The target is urease subunit beta from Albidiferax ferrireducens: MIPGELFTDGPEHVLNPGRRAHTLAVVNASDRPIQVGSHYHFAETNGALGFDRAAAKGMRLNIASGSAVRLEPGQQRTVELVDYAGDRIVYGFRGLTQGAL

The starting nanobody, numbered sequentially: EVQLLESGGGEVQPGGSLRLSCAASGFTLSNDDMSWYRQAPGKQREWVSTISRGGRTAYAESVKGRFTISRDNAKNTLYLQMSSLRAEDTAVYYCAKYDSSDEDDDNGNSFEYWGQGTLVTVKP

Folding the sequences together gives this model.
Amino acid sequence: MIPGELFTDGPEHVLNPGRRAHTLAVVNASDRPIQVGSHYHFAETNGALGFDRAAAKGMRLNIASGSAVRLEPGQQRTVELVDYAGDRIVYGFRGLTQGAL
Amino acid sequence: EVQLLESGGGEVQPGGSLRLSCAASGFTLSNDDMSWYRQAPGKQREWVSTISRGGRTAYAESVKGRFTISRDNAKNTLYLQMSSLRAEDTAVYYCAKYDSSDEDDDNGNSFEYWGQGTLVTVKP
């Protein structure tokens, strides 16, 4: 598959321009359960979750609206992520005003 | 007040080693999950390693086998032992603390505290 889509990441899995999906390994490195809801910008999730956050930029969990993925302490899971709403939406780190400090 | 102060950065040759320190004050370090992150110029902040309250460790794939996170509870200090350093490891390194109330919350369950960072430069 040669990329010709609006997004460049993971072009071989994209059949509809403007929406991408891929899987990502996530570890809950904390001693507490961590839950991530379906609409949350995955790159900005709790910092005790270990994963490639750059690869999650502009993406959310590919699960039913209103549901969540729960990671138990020490659990590693593979999750499927999807782009928001057909357009690449860039969410910065936690809050647009946070990064300068 | 929670404060985190990183030190130990500097210039190093490829293949060399450094130990970073993060002195914590205003809380007991072993009561929280602690992480190292790094940020190279022009790139997003990248997770490096975490040590949990109970001592469980996890590492990004790019540093596994080369970096070791640890802590000294008596000194309230977090460490990152870095070895086999490469040019790609050049970055400002930050330690971070997370308060958590995470079970029912998509976002607001962590209160992040960051240090000022310490620069590591691996010469080409």

Structures and effects on binding alike are a model's presumably reasonable estimates, not measurements.

## Mutant 1

Binder Gly54 hydrogen-bonds to target Asp31, Ser101 is free, and Asp106 and Asn107 lie by target Tyr40. What do G54R, S101G, D106I and N107E do?

The predicted effect is neutral, so the start remains the current lead. Binder Ile106 and Glu107 add backbone hydrogen bonds to target Asn46, without evident net benefit.

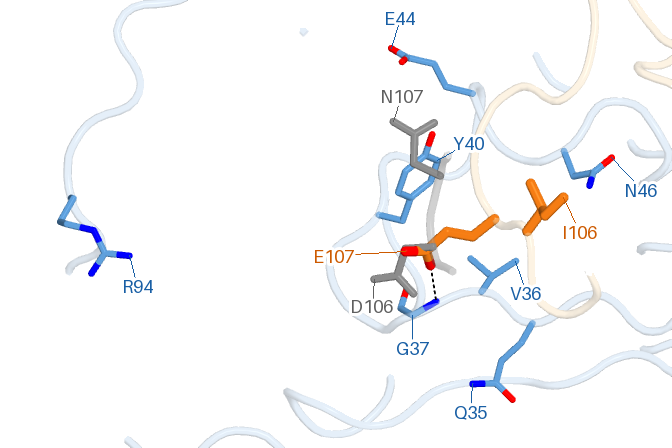
N107E and D106I near target Tyr40 and Asn46, with old side chains gray, new ones orange and target residues blue. Only one of the repeated predictions is pictured each time, with dashes for its possible hydrogen bonds; the text goes by what most predictions agree on, which may be fewer bonds.

## Mutant 2

In CDR3, Tyr98 rests on target Gly47, Glu103 grazes target Pro33, and Asn107 meets target Tyr40. How do Y98F, E103D and N107E fare?

Their predicted effect is strongly positive, making this the current lead. Binder Phe98 keeps its contact, while Glu107 lies against target Val36 and Tyr40 and bonds to the Gly37 and Asn46 backbones. The loop may sit better, but no single mutation can claim credit.

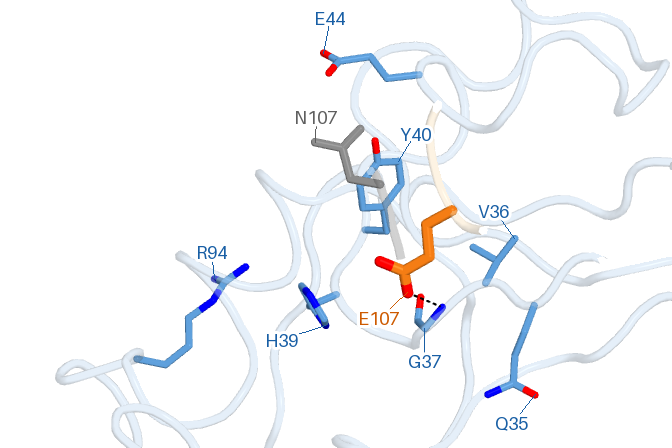
N107E beside target Val36, Gly37 and Tyr40.

## Mutant 3

Binder Asp33 touches target Ser30, Ala58 touches target Val27, and Asn109 engages target Asn46 and Gly47. What follows from D33N, A58F and N109Y?

The predicted effect is negative. Binder Asn33 and Phe58 gain contacts, but the nanobody shifts, Tyr109 disengages and Ser52 loses its bond to target Asp31. The losses probably outweigh the gains.

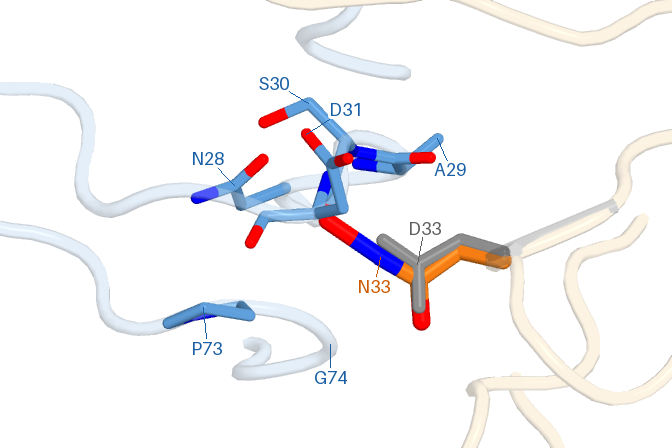
D33N near target Ala29 and Ser30, with the old binder overlaid on the new pose.

## Mutant 4

Binder Arg53 brushes target Asp31, and Gly108 skims the target around Tyr40. What happens with R53Y and G108Y?

The pair has a strongly negative predicted effect. Binder Tyr108 presses on target His39 and Tyr40, while Glu107 loses its packing against target Val36 and Tyr40. A ring replacing flexible glycine may displace its neighbor.

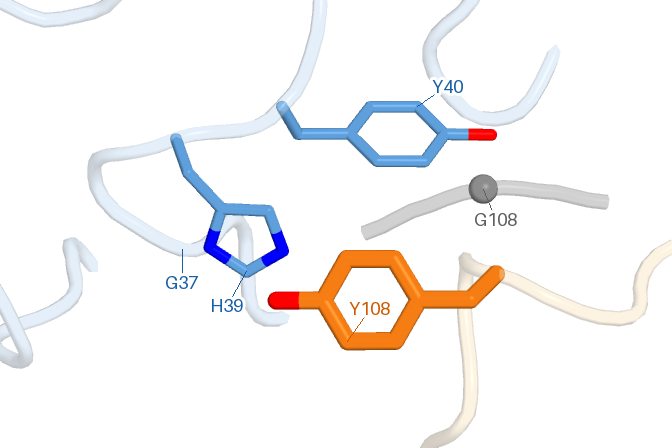
G108Y by target His39 and Tyr40, with the old binder overlaid on the new pose.

## Mutant 5

Binder Ala58 contacts target Val27, and Asn109 contacts target Asn46 and Gly47. What about A58H and S109N substitutions' counterpart in this pair, A58H and N109S?

The predicted effect is positive, and both A58H and N109S are carried forward. Binder His58 spans target Val27 and Ala29, while Ser109 only grazes target Asn46 and binder Ser100 bonds to it. Histidine plausibly covers the small nonpolar patch better than alanine.

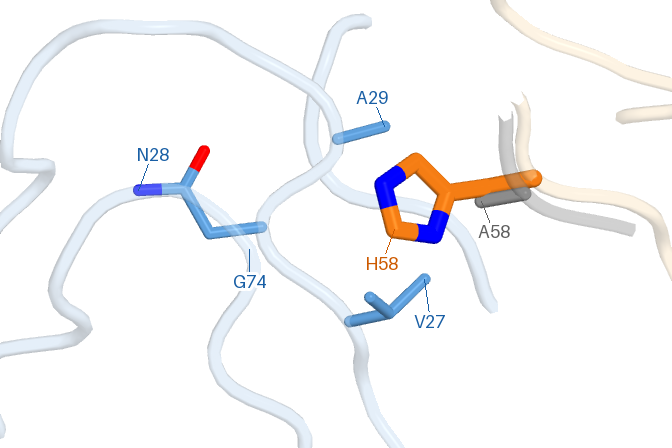
A58H beside target Val27 and Ala29.

## Mutant 6

Binder Arg56 bonds to target Ser30 and forms a salt bridge with Asp31. Binder Phe98 meets target Gly47, Asp106 meets target Ile34 and Gln35, and Ser109 grazes target Asn46. How do R56T, F98T, D106T and S109Y compare?

The predicted effect is strongly negative. The nanobody cannot be placed reliably, so new contacts are unknown. Removing a salt bridge and an aromatic contact together may be responsible.

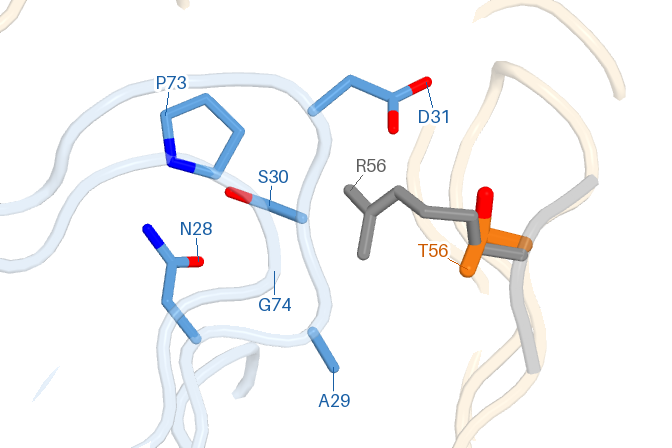
R56T near target Ser30 and Asp31.

## Mutant 7

Binder Ser101 and Asp105 lack stable partners, while Asp106 and Glu107 line target Ile34 to Gly37, Tyr40 and Asn46. What comes of S101G, D105Y, D106I and E107N?

A slightly positive predicted effect makes this the current lead. Binder Tyr105 nestles against target Arg32, Ile34 and Asn46, and both it and binder Asn107 pair backbones with target Gln35. Reduced contact at binder Ile106 may offset part of the gain.

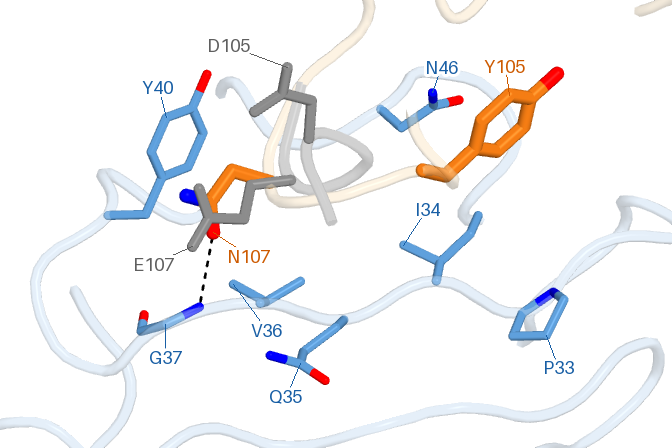
E107N and D105Y along target Ile34, Gln35 and Asn46.

## Mutant 8

Neither Asp104 nor Ser110 of the binder steadily touches the target. Do D104Y and S110G matter?

They do, and the predicted effect is negative. Binder Tyr104 reaches target Pro33, Gln35 and Arg70, so contacts do not explain the result. Glycine might loosen the loop.

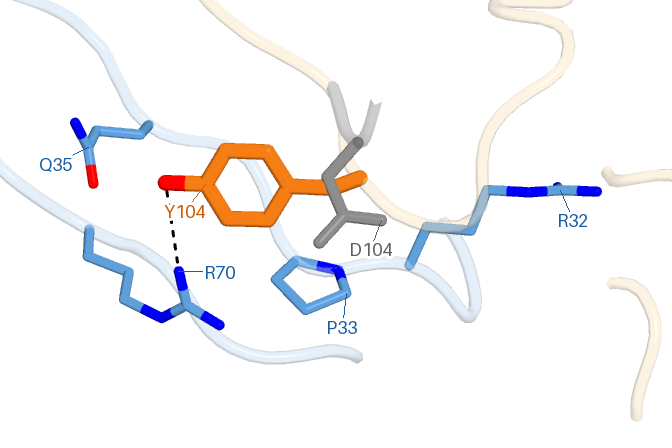
D104Y near target Pro33, Gln35 and Arg70.

## Mutant 9

Binder Leu29 is off the interface, Asp103 and Ser109 graze target Arg32 and Asn46 respectively, and binder Asn107 bonds to target Gln35, Gly37 and Asn46. What do L29V, D103E, N107D and S109E bring?

Their predicted effect is negative, although contacts at these positions are unchanged. Added negative charge near the target backbone is one possible cost.

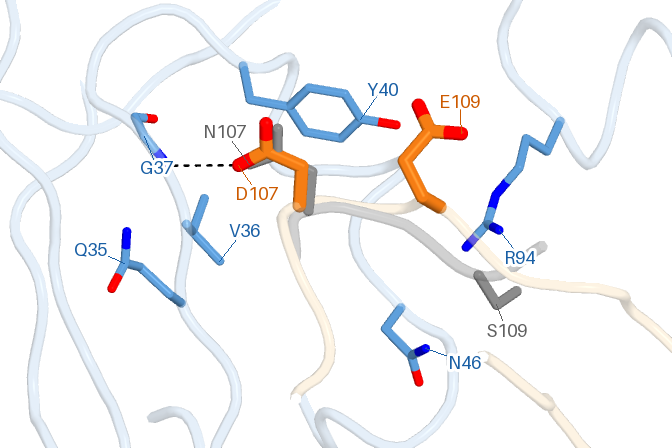
N107D and S109E near target Gly37, Tyr40 and Asn46.

## Mutant 10

Binder Asp104 and Glu112 have no lasting target contacts. How do D104Q and E112W turn out?

Here the predicted effect is strongly negative. Binder Gln104 bonds to target Asn46, and Trp112 settles against target Gly47, Arg53, Gly95 and Leu96. The nanobody moves, perhaps to fit the large ring, and its Asp33 leaves target Ser30 and Asp31.

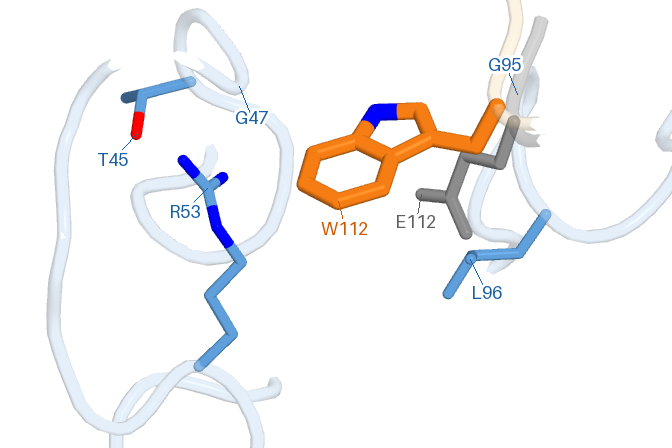
E112W by target Arg53 and Leu96, with the old binder overlaid on the new pose.

## Mutant 11

Binder Tyr105 covers target Arg32, Ile34 and Asn46, and Ser109 brushes target Asn46. What results from Y105W and S109N?

The predicted effect is negative. Binder Trp105 keeps tyrosine's contacts and Asn109 bonds to target Asn46 and Gly47, but hydrogen bonds to target Asp31 and Arg53 are lost elsewhere. Local gains may come at the expense of overall fit.

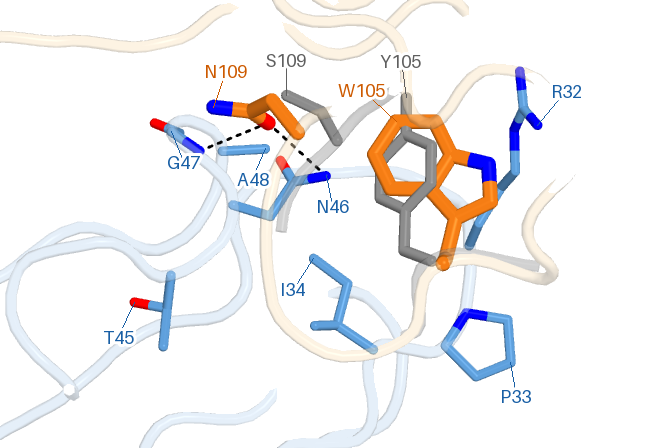
Y105W and S109N beside target Arg32, Ile34 and Asn46.

## Mutant 12

Binder Ser52 sits against target Ser30 and bonds to Asp31, while binder Tyr105 and Asn107 pair with target Gln35. Where do S52W, Y105T and N107I lead?

They give a strongly negative predicted effect, with no dependable placement from which to read contacts. Tryptophan may not fit serine's space, though the CDR3 mutations could also contribute.

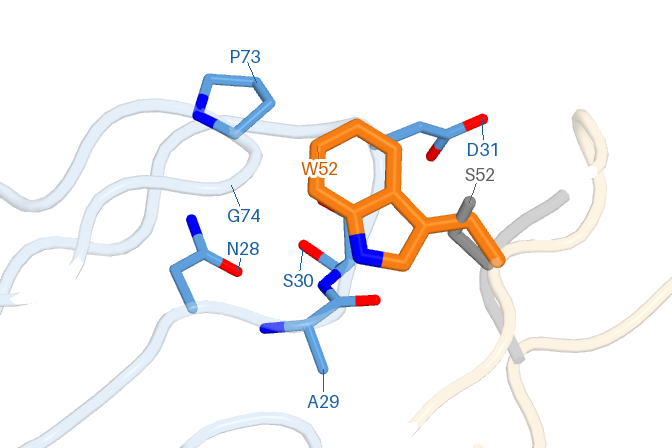
S52W near target Ser30 and Asp31.

## Mutant 13

Binder His58 covers target Val27 and Ala29, and Asn107 holds target Gln35, Gly37, Tyr40 and Asn46. What if H58A and N107E are combined?

The combination's predicted effect is negative. Binder Ala58 reaches only target Val27, and Glu107 merely skims target Gln35. Glutamate fits well in mutant 2, so its value probably depends on the surrounding loop.

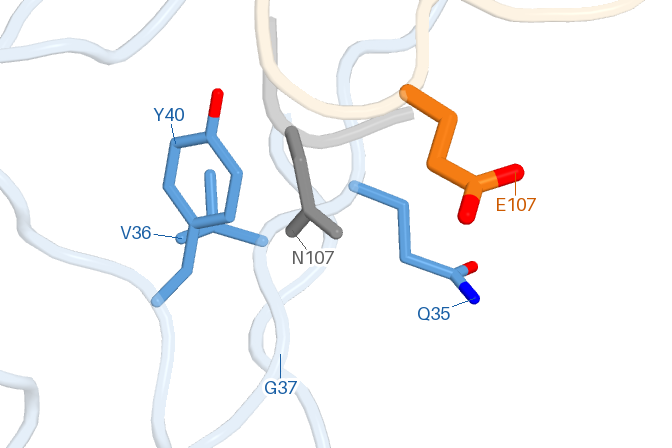
N107E near target Gln35 and Tyr40.

## Mutant 14

Binder Tyr105 and Asn107 lean on target Ile34 and Tyr40 respectively, with binder Ser109 near target Asn46. How do Y105E, N107E and S109N perform?

The predicted effect is slightly negative. Binder Glu105 forms a salt bridge with target Arg70, Glu107 contacts target Tyr40, Thr45 and Asn46, and binder Asn109 is free. These contacts may partly compensate for the missing ring.

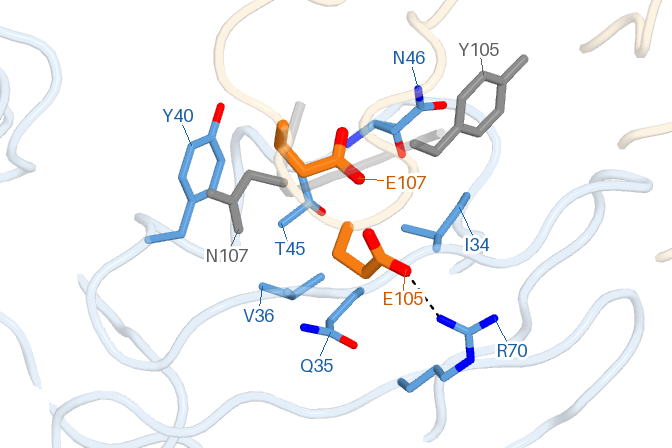
N107E and Y105E near target Tyr40 and Arg70.

## Mutant 15

Binder Asn31 is free, Tyr105 and Asn107 engage target Gln35 and Asn46, and binder Ser109 grazes the latter. What is expected of N31S, Y105E, N107D and S109N?

A negative effect is predicted. Binder Asp107 retains bonds to target Gln35 and Gly37 but not Asn46, while binder Glu105 and Asn109 make scant contact. Lost tyrosine packing is a likely contributor.

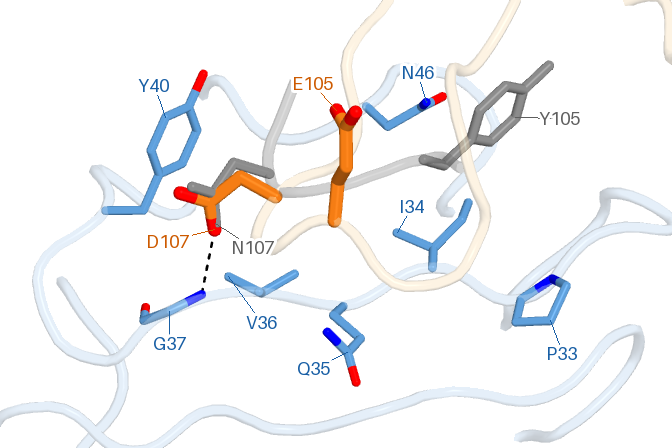
N107D and Y105E along target Gln35, Gly37 and Tyr40.

## Mutant 16

Binder Tyr105 and Asn107 pair with target Gln35, whereas binder Glu112 has no steady partner. What do Y105V, N107I and E112W change?

The predicted effect is negative. Binder Trp112 meets target Gly47, Arg53 and Leu96, but Val105 touches only target Pro33 and Ile107 hardly reaches target Gln35. Nonpolar contact apparently cannot replace the lost backbone pairing.

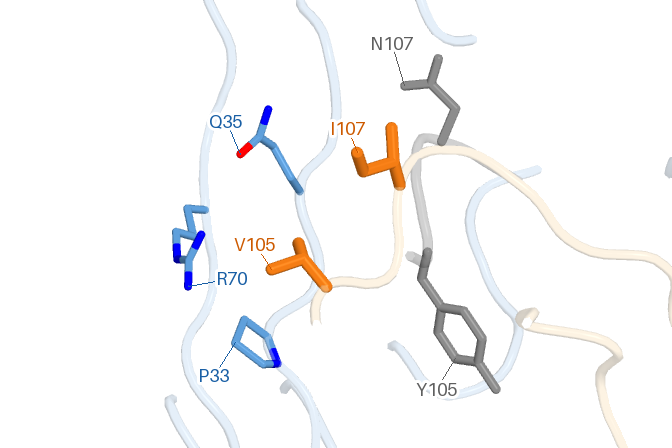
Y105V and N107I near target Pro33 and Gln35, with the old binder overlaid on the new pose.

## What the predictions favor

Mutant 7 is the best overall, with predicted binding far better than the start's. It carries A58H, Y98F, S101G, E103D, D105Y, D106I and N109S: EVQLLESGGGEVQPGGSLRLSCAASGFTLSNDDMSWYRQAPGKQREWVSTISRGGRTHYAESVKGRFTISRDNAKNTLYLQMSSLRAEDTAVYYCAKFDSGDDDYINGSSFEYWGQGTLVTVKP

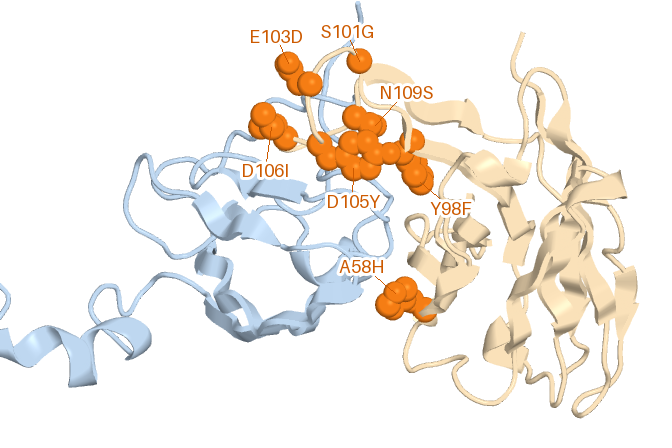
The final complex, with the target pale blue, the binder pale orange and side chains that differ from the start as orange spheres.

The predictions favor a binder that surrounds target Ser30 and Asp31 with polar partners: its own Asp33, a small Ser52, the backbone at 53 and 54, and a positive Arg56. Rings suit the target's nonpolar and glycine surfaces, with binder His58 on Val27 and Ala29, Trp47 on Val27 and Gly50, and Phe98 on Gly47. Framework Tyr37 adds hydrogen bonds to target Gly47 and Arg53.

In CDR3, they favor tyrosine at 105 against target Arg32, Ile34 and Asn46, and a polar residue at 107 that rests on target Tyr40 and bonds to the nearby backbone. Alongside Tyr105, the preferred combination is Asn107 with a small Ser109.

They disfavor designs with bulky rings at binder positions 52, 104, 108, 109 or 112, or with extra acidic residues at 105 to 109 of the final loop. Because mutations come in groups, each preference is an inference. Added contacts tend not to help when they disturb those already in place.